Client: My target is a calponin-homology (CH) domain-containing protein from Rotaria sordida, possibly just one domain of it.

Target sequence: MAQLGPSYGSLLANQRKIAAKRDPNLDREVQEWIEAIIGEKFPDIPYEDAIKDGVILCKLMNKLQPNAIPKYATSGGSFKLRENISLFQNAARDYGIAEAELFQSIDLFEKRNIPQVTRCLFAVAREARKHKFNGPLLASTMSQANTRESVGGK

Starting nanobody: QVQLAETGGGLVQPGGARTLSCAASESIAVPVAMGWYRQAPGKPRELVAEITSRGETYYGDSLKGRFTISRDNAANTVNLQMNNLAPEDTALYYCNAAYVAGRGFRDYWGQGTQVTVSS

Structure prediction before any mutation:
């Protein structure tokens, strides 16, 4: 009960709405794509925990654009690992990801909005096609782009 | 501007216990993480403990389960219970608080409070 504060009920309702948007199939698809690009399997823990420290995401960006993130932490306290998430966000922005498709660092660090993190990774995959990345393709890239653009205007 | 007020440092006997406390000043925002780092002379600053606004805890590898962090979000206060203190725990202990800033975080640091185990 230590985290009960003002607006607790509103926070719970918001977290339920976000959880309802979570699609494990999309998470798995993007995980497999990242693994193919970086040449490493995620550790045997939940997807959101595997990417939480930002190490895998920084490796991804460096494969898509060599030297995009010259230095990032691979160990240390959570302060240094939180910085990795910010480094990823900056590299993604420089790669061409629109602000609306980025996530807030806390969305990943505190697992407040994993669907938005996964949506951002699909956007990175679409942007890789525009950059003519010569490597593995995300199977849902074109259908995710259409699904994303279907907000009210199908 | 956030300021961090650390208390609880001082001289302690080997095997003793001590509680450090840190309060974040005059902030309407709840920090997303608060914690403690320490630095002994000639050594790099190292993580002691951190707790998030959601209650997740992180501890430095060298602590061997002797330290416990707790947090009161209503008062923006974090406490570090240190047990079975030894001379190697002698260090300047810094409070840290992280706040959301844009898409990332902004970290604030206290001035540090000295803990000295009888040497």
């Amino acid at each position: 009960m230590a985290q009960l504060g003002p607006s607790y009920g509103s926070l719970l309702a918001n977290q339920r709405k976000i959880a309802a948007k979570r699609d494990p199939n999309l998470d798995r698809e993007v995980q497999e794509w990242i693994e193919a690009i970086i040449g490493e399997k995620f550790p045997d823990i939940p997807y959101e925990d595997a990417i939480k420290d930002g190490v895998i995401l920084c490796k991804l960006m460096n494969k898509l654009q060599p030297n995009a993130i010259p230095k990032y932490a691979t160990s240390g306290g959570s302060f240094k690992l939180r910085e990795n998430i910010s480094l990823f966000q900056n590299a993604a922005r420089d790669y061409g990801i629109a602000e609306a498709e980025l996530f807030q660092s806390i969305d990943l660090f505190e697992k407040r909005n994993i669907p938005q993190v996964t949506r951002c990774l699909f956007a990175v995959a679409r942007e890789a096609r525009k950059h003519k990345f010569n490597g593995p393709l995300l199977a849902s890239t074109m259908s995710q782009a259409n699904t994303r653009e279907s907000v009210g205007g199908k | 501007q956030v300021q961090l007020a650390e208390t609880g440092g001082g001289l302690v006997q080997p095997g003793g216990a001590r509680t450090l406390s840190c309060a974040a000043s005059e902030s309407i925002a709840v920090p997303v993480a608060m914690g403690w780092y320490r630095q002994a002379p000639g050594k790099p600053r190292e993580l002691v403990a951190e707790i998030t606004s959601r209650g997740e805890t992180y501890y430095g590898d060298s602590l061997k389960g002797r330290f416990t962090i707790s947090r009161d979000n209503a008062a923006n206060t974090v406490n570090l219970q240190m047990n079975n203190l030894a001379p190697e725990d002698t260090a300047l202990y810094y409070c840290n608080a992280a706040y959301v800033a844009g898409r990332g975080f902004r970290d604030y640091w206290g001035q540090g409070t000295q803990v000295t185990v009888s040497s």

Where does the nanobody sit?

Consultant: On a largely helical surface. Numbering each chain sequentially, the target's Phe79 meets the nanobody framework, its Arg82 pairs with acidic side chains, its Lys52 and Glu110 face CDR2, and its stretch from Glu99 to Phe109 receives CDR3. All structures and effects here are computed predictions, with no binding measurements behind them.

Client: With that nanobody as the template, what's the likely effect of p.Glu50Ser?

Consultant: Likely a loss in binding. Glu50 in CDR2 hydrogen-bonds to the target's Ser78 and forms a salt bridge with its Arg82. Serine is shorter and uncharged, so it probably cannot do both jobs, and the candidate has no reliable placement.

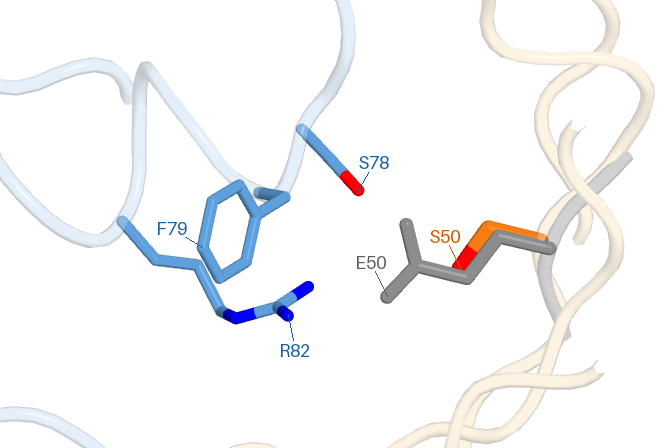
The p.Glu50Ser mutation, overlaid on the template's pose near target Ser78, Phe79 and Arg82, with the old side chain gray, the new orange and target residues blue. Each close-up shows one of several predicted models, with close polar atoms joined by dashes; the text counts only contacts that most of the models share.

Client: Is the p.Glu56Asp/p.Arg103Gly variant predicted to be the better binder here?

Consultant: No, predicted worse. Glu56 in CDR2 pairs with the target's Lys52, and Arg103 in CDR3 with its Glu99. Aspartate shortens one side chain and glycine removes the other. The binding mode becomes uncertain, and either mutation could be responsible.

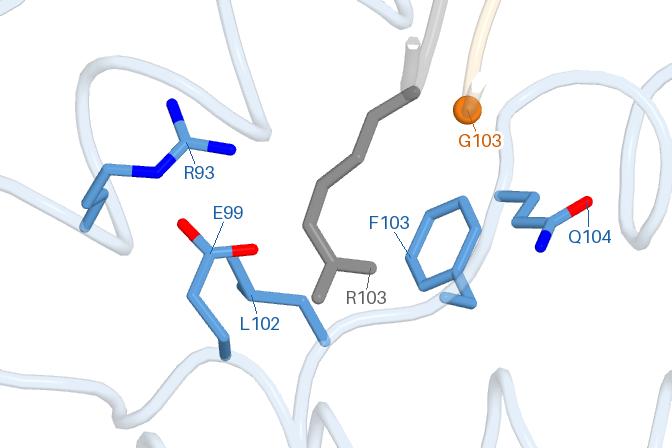
The p.Arg103Gly mutation near target Arg93, Glu99 and Leu102.

Client: Should I expect p.Val32Thr/p.Arg103Ser to boost binding?

Consultant: No, expect a decline. Val32 in CDR1 only grazes the target's Ile106 and Glu110, whereas Arg103 has that salt bridge and rests against target Leu102. Losing arginine is the likelier reason no convincing complex emerges, but the two effects aren't separated.

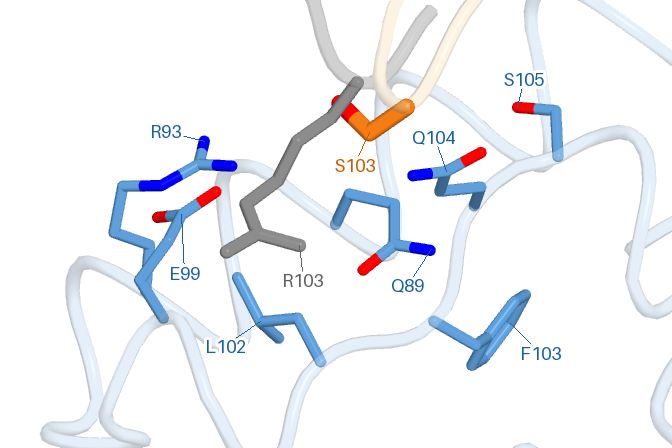
The p.Arg103Ser mutation near target Glu99, Leu102 and Ser105.

Client: What's the likely effect of p.Glu50Gln/p.Ser53Thr?

Consultant: A predicted loss in binding, with no dependable pose. Glutamine keeps Glu50's length but lacks the charge for target Arg82, while threonine adds a methyl where Ser53 in CDR2 hydrogen-bonds to target Glu110. Both replacements at 50 remove the acid, which suggests it matters, though this pair cannot establish that.

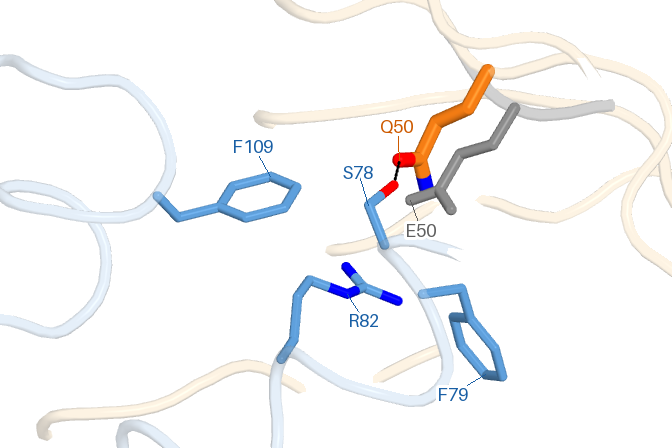
The p.Glu50Gln mutation near target Ser78 and Arg82.

Client: Is p.Arg103Tyr predicted to bind better?

Consultant: No, predicted worse, and its placement is doubtful. Tyrosine offers bulk but cannot form a salt bridge with target Glu99. Positive charge seems worth having here, even with the target's Arg93 nearby.

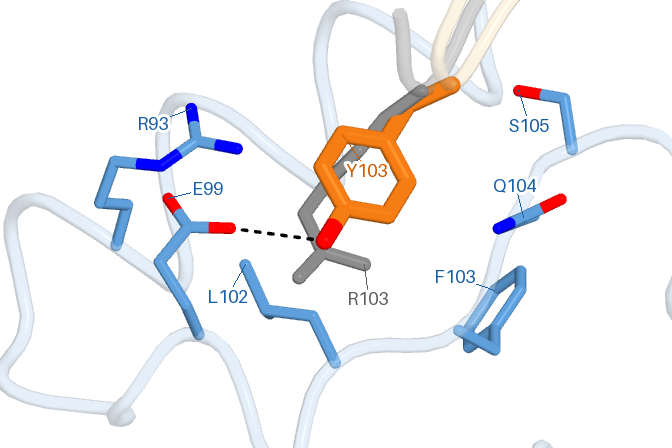
The p.Arg103Tyr mutation near target Arg93, Glu99 and Leu102.

Client: Should I expect p.Val100Ser/p.Gly104Leu to boost binding?

Consultant: Yes, a boost is likely, and this becomes the template. Both CDR3 residues previously made only glancing contact. Ser100 now hydrogen-bonds to target Ser105, while Leu104 lies against target Ser86 and Asn90 and bonds to Ser105 through its backbone. The backbones of nanobody Gly102 and Arg103 gain hydrogen bonds to target Ser105 and Gln89, respectively. CDR2 loses its bonds to Glu110 and its salt bridge to Lys52, so a better-seated CDR3 apparently outweighs that. Neither mutation can take the credit alone.

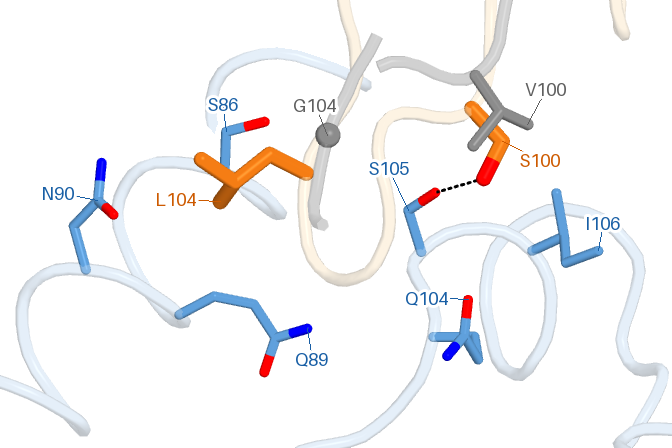
The p.Val100Ser/p.Gly104Leu mutations near target Ser86, Asn90 and Ser105.

Client: What's the likely effect of p.Ala98Arg?

Consultant: Likely a large loss in binding. Ala98 in CDR3 sits against the target's Arg82. A long, positive side chain would plausibly crowd and repel that residue, and no trustworthy pose remains.

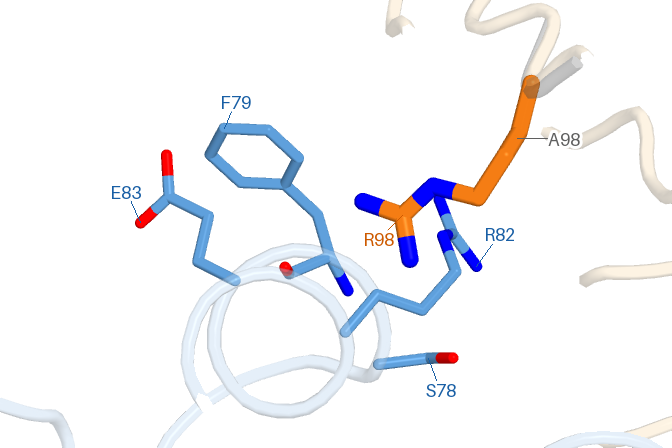
The p.Ala98Arg mutation, overlaid on the template's pose near target Phe79, Arg82 and Glu83.

Client: Is p.Arg103Lys predicted to be the better binder?

Consultant: Yes, predicted better, so it is carried forward. Lysine keeps the salt bridge to target Glu99, the hydrogen bonds to Glu99 and Gln89, and the contact with Leu102. It also nestles against the target's Phe103 and Gln104. Unlike glycine, serine or tyrosine, it preserves the charge, and its slimmer tip may fit this loop better than arginine's.

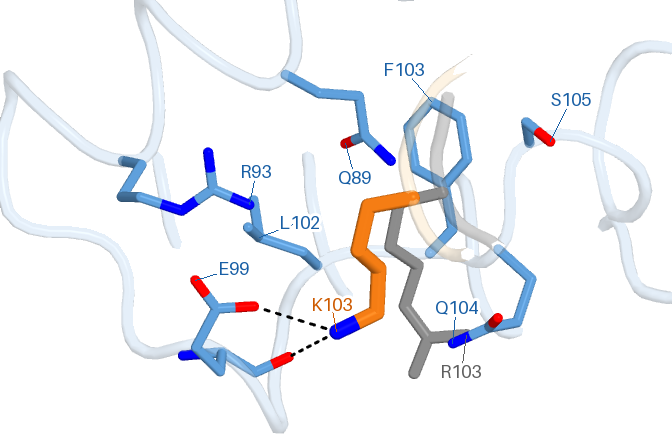
The p.Arg103Lys mutation near target Glu99, Leu102, Phe103 and Gln104.

Client: Should I expect p.Ser53Thr alone to boost binding?

Consultant: No, expect no real change, and the template stays. Ser53 now only brushes target Glu110, as does threonine. The methyl seems tolerated, which points toward Gln50 in the earlier pair, although the template differed then.

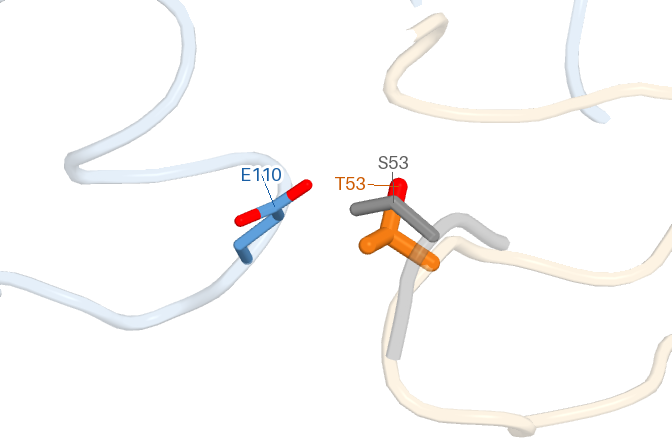
The p.Ser53Thr mutation beside target Glu110.

Client: What's the likely effect of p.Arg54Ala/p.Asp107Val?

Consultant: Likely a steep loss in binding, with no settled pose. Arg54 in CDR2 leans on target Glu110, close to the like-charged Arg112. Asp107 in CDR3 touches target Phe79 and forms a salt bridge with Arg82. Removing another acid from Arg82 is a plausible cause, but alanine's lost contact could contribute.

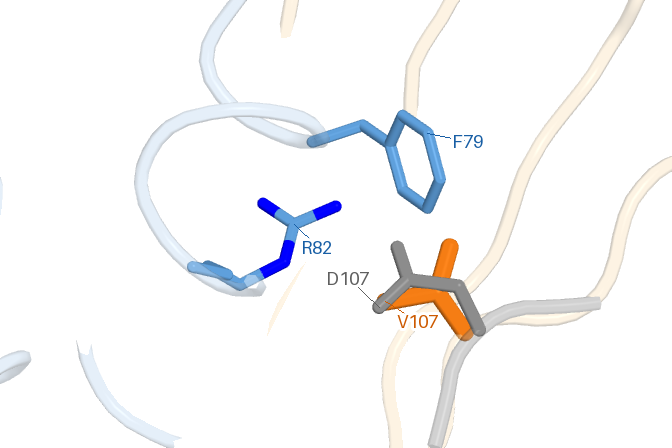
The p.Asp107Val mutation, overlaid on the template's pose near target Phe79 and Arg82.

Client: Is p.Ser100His predicted to bind better?

Consultant: No, predicted far worse. Histidine trades the hydrogen bond to target Ser105 for contact with Ile106, and the nanobody's Phe105 loses its backbone bond to target Ser86. The ring may be too bulky for CDR3 to seat properly.

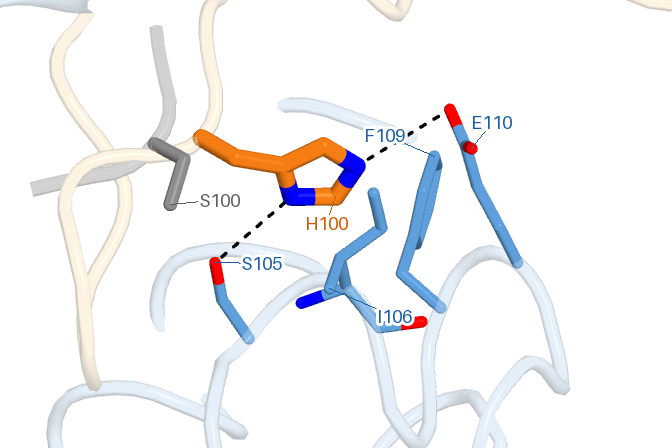
The p.Ser100His mutation near target Ser105 and Ile106.

Client: Should I expect p.Asn96Tyr/p.Phe105Gln to boost binding?

Consultant: No, expect a sharp decline. In CDR3, Asn96 hydrogen-bonds to target Arg82, and Phe105 fits against the target's Arg82, Ile85, Ser105 and Phe109. Tyrosine might crowd the first site, while glutamine gives up the ring at the second. The docking becomes unreliable, and I can't divide the blame.

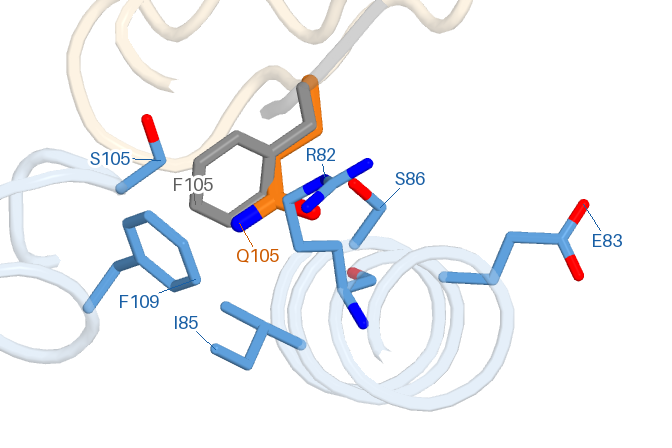
The p.Phe105Gln mutation, overlaid on the template's pose near target Arg82, Ile85 and Phe109.

Client: What's the likely effect of p.Phe105Asp?

Consultant: Likely a large loss in binding, without a credible pose. An acid near target Arg82 might look attractive, but the ring it replaces also covers target Ile85 and Phe109. A short, charged side chain is probably a poor match for that greasy patch.

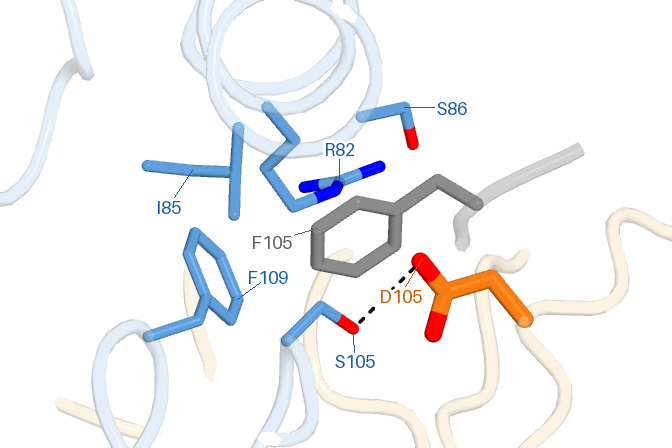
The p.Phe105Asp mutation near target Arg82, Ile85 and Phe109.

Client: Is p.Phe105Glu predicted to be the better binder?

Consultant: No, predicted much worse, and again hard to place. Extra reach doesn't rescue the acid. All the polar replacements fit the inference that this position needs a sizeable hydrophobic side chain.

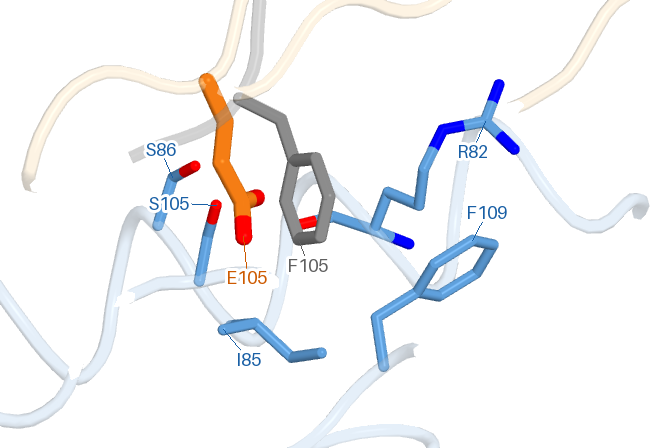
The p.Phe105Glu mutation, overlaid on the template's pose near target Arg82, Ile85 and Phe109.

Client: Should I expect p.Tyr58Pro to boost binding?

Consultant: Yes, a boost is likely, and the proline joins the template. Tyr58 in CDR2 originally hydrogen-bonded to target Lys52 but now just skims it, and proline only skims target Ser78. These contacts don't explain the gain.

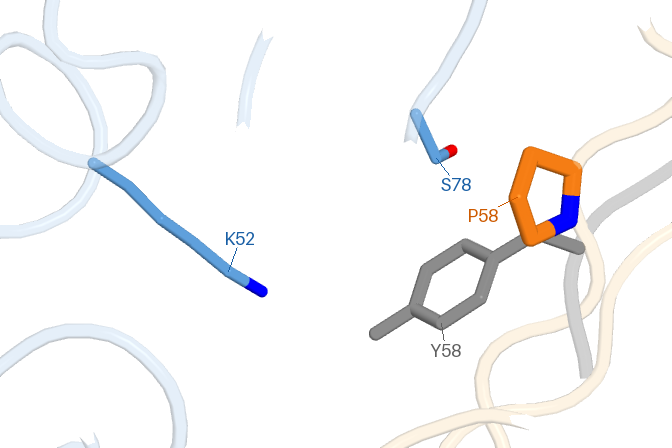
The p.Tyr58Pro mutation near target Lys52 and Ser78.

Client: What's the likely effect of p.Ser100Phe?

Consultant: Likely a major loss in binding. Like histidine, phenylalanine meets target Ile106 and gives up the hydrogen bond to Ser105. The nanobody shifts, picking up contacts with target Ser78 and Ile106, but its Glu50 and Asn96 lose their bonds to Arg82, and its Arg54 loses one to Glu110. Position 100 appears to suit a small, polar residue.

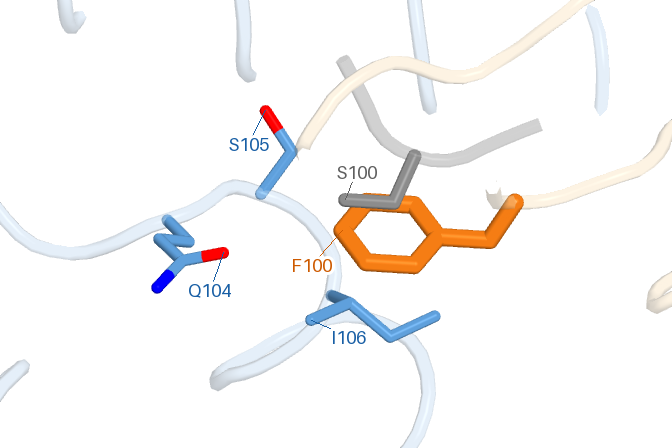
The p.Ser100Phe mutation near target Gln104, Ser105 and Ile106.

Client: Is p.Ser53Arg predicted to bind better?

Consultant: Yes, predicted better, and it is kept. In the current template, Ser53 again hydrogen-bonds to target Glu110. Arginine makes a salt bridge there instead, something neither serine nor threonine can do. That attraction apparently outweighs the nearby positive charge of target Arg112.

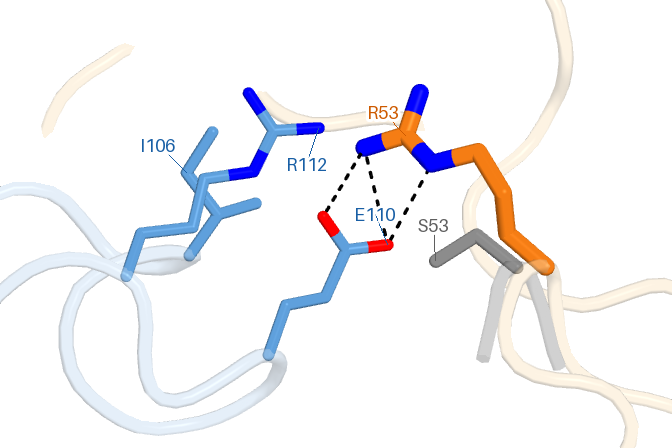
The p.Ser53Arg mutation near target Glu110 and Arg112.

Client: Which design is best overall?

Consultant: The one carrying p.Ser53Arg/p.Tyr58Pro/p.Val100Ser/p.Arg103Lys/p.Gly104Leu. It is predicted to bind far better than the starting nanobody, with a confidently modelled interface.

Final sequence: QVQLAETGGGLVQPGGARTLSCAASESIAVPVAMGWYRQAPGKPRELVAEITRRGETPYGDSLKGRFTISRDNAANTVNLQMNNLAPEDTALYYCNAAYSAGKLFRDYWGQGTQVTVSS

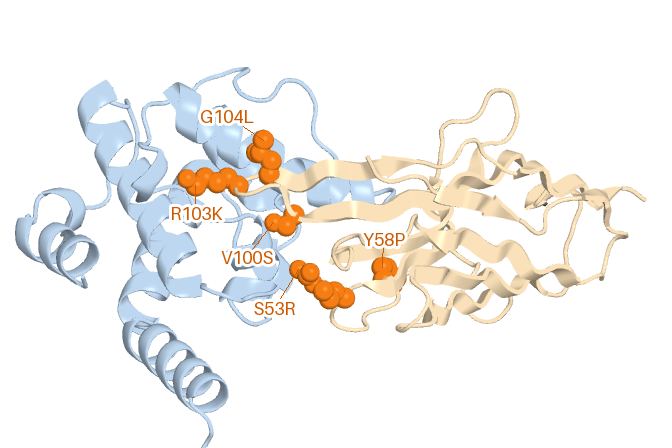
The whole final complex, with the target pale blue, the nanobody pale orange and side chains that differ from the start as orange spheres.

Client: So what does this target want from a binder?

Consultant: The predictions favor surrounding target Arg82 with the nanobody's acidic Glu50 and Asp107, polar Asn96 and small Ala98, though Asp107 and Asn96 change only in paired mutations. They favor hydrophobic Phe105 against target Ile85 and Phe109, while framework Tyr37 and Trp109 cover target Phe79 in both the starting and final models.

In CDR3, they favor Ser100 together with Leu104, bonding to target Ser105, and a positive residue at 103, preferably lysine, for target Glu99. In CDR2, they favor arginine at 53 for target Glu110 and, for reasons that remain unclear, proline at 58. They argue against stripping the charge from nanobody position 50 or 103, or placing arginine at 98, a bulky ring at 100 or a polar side chain at 105.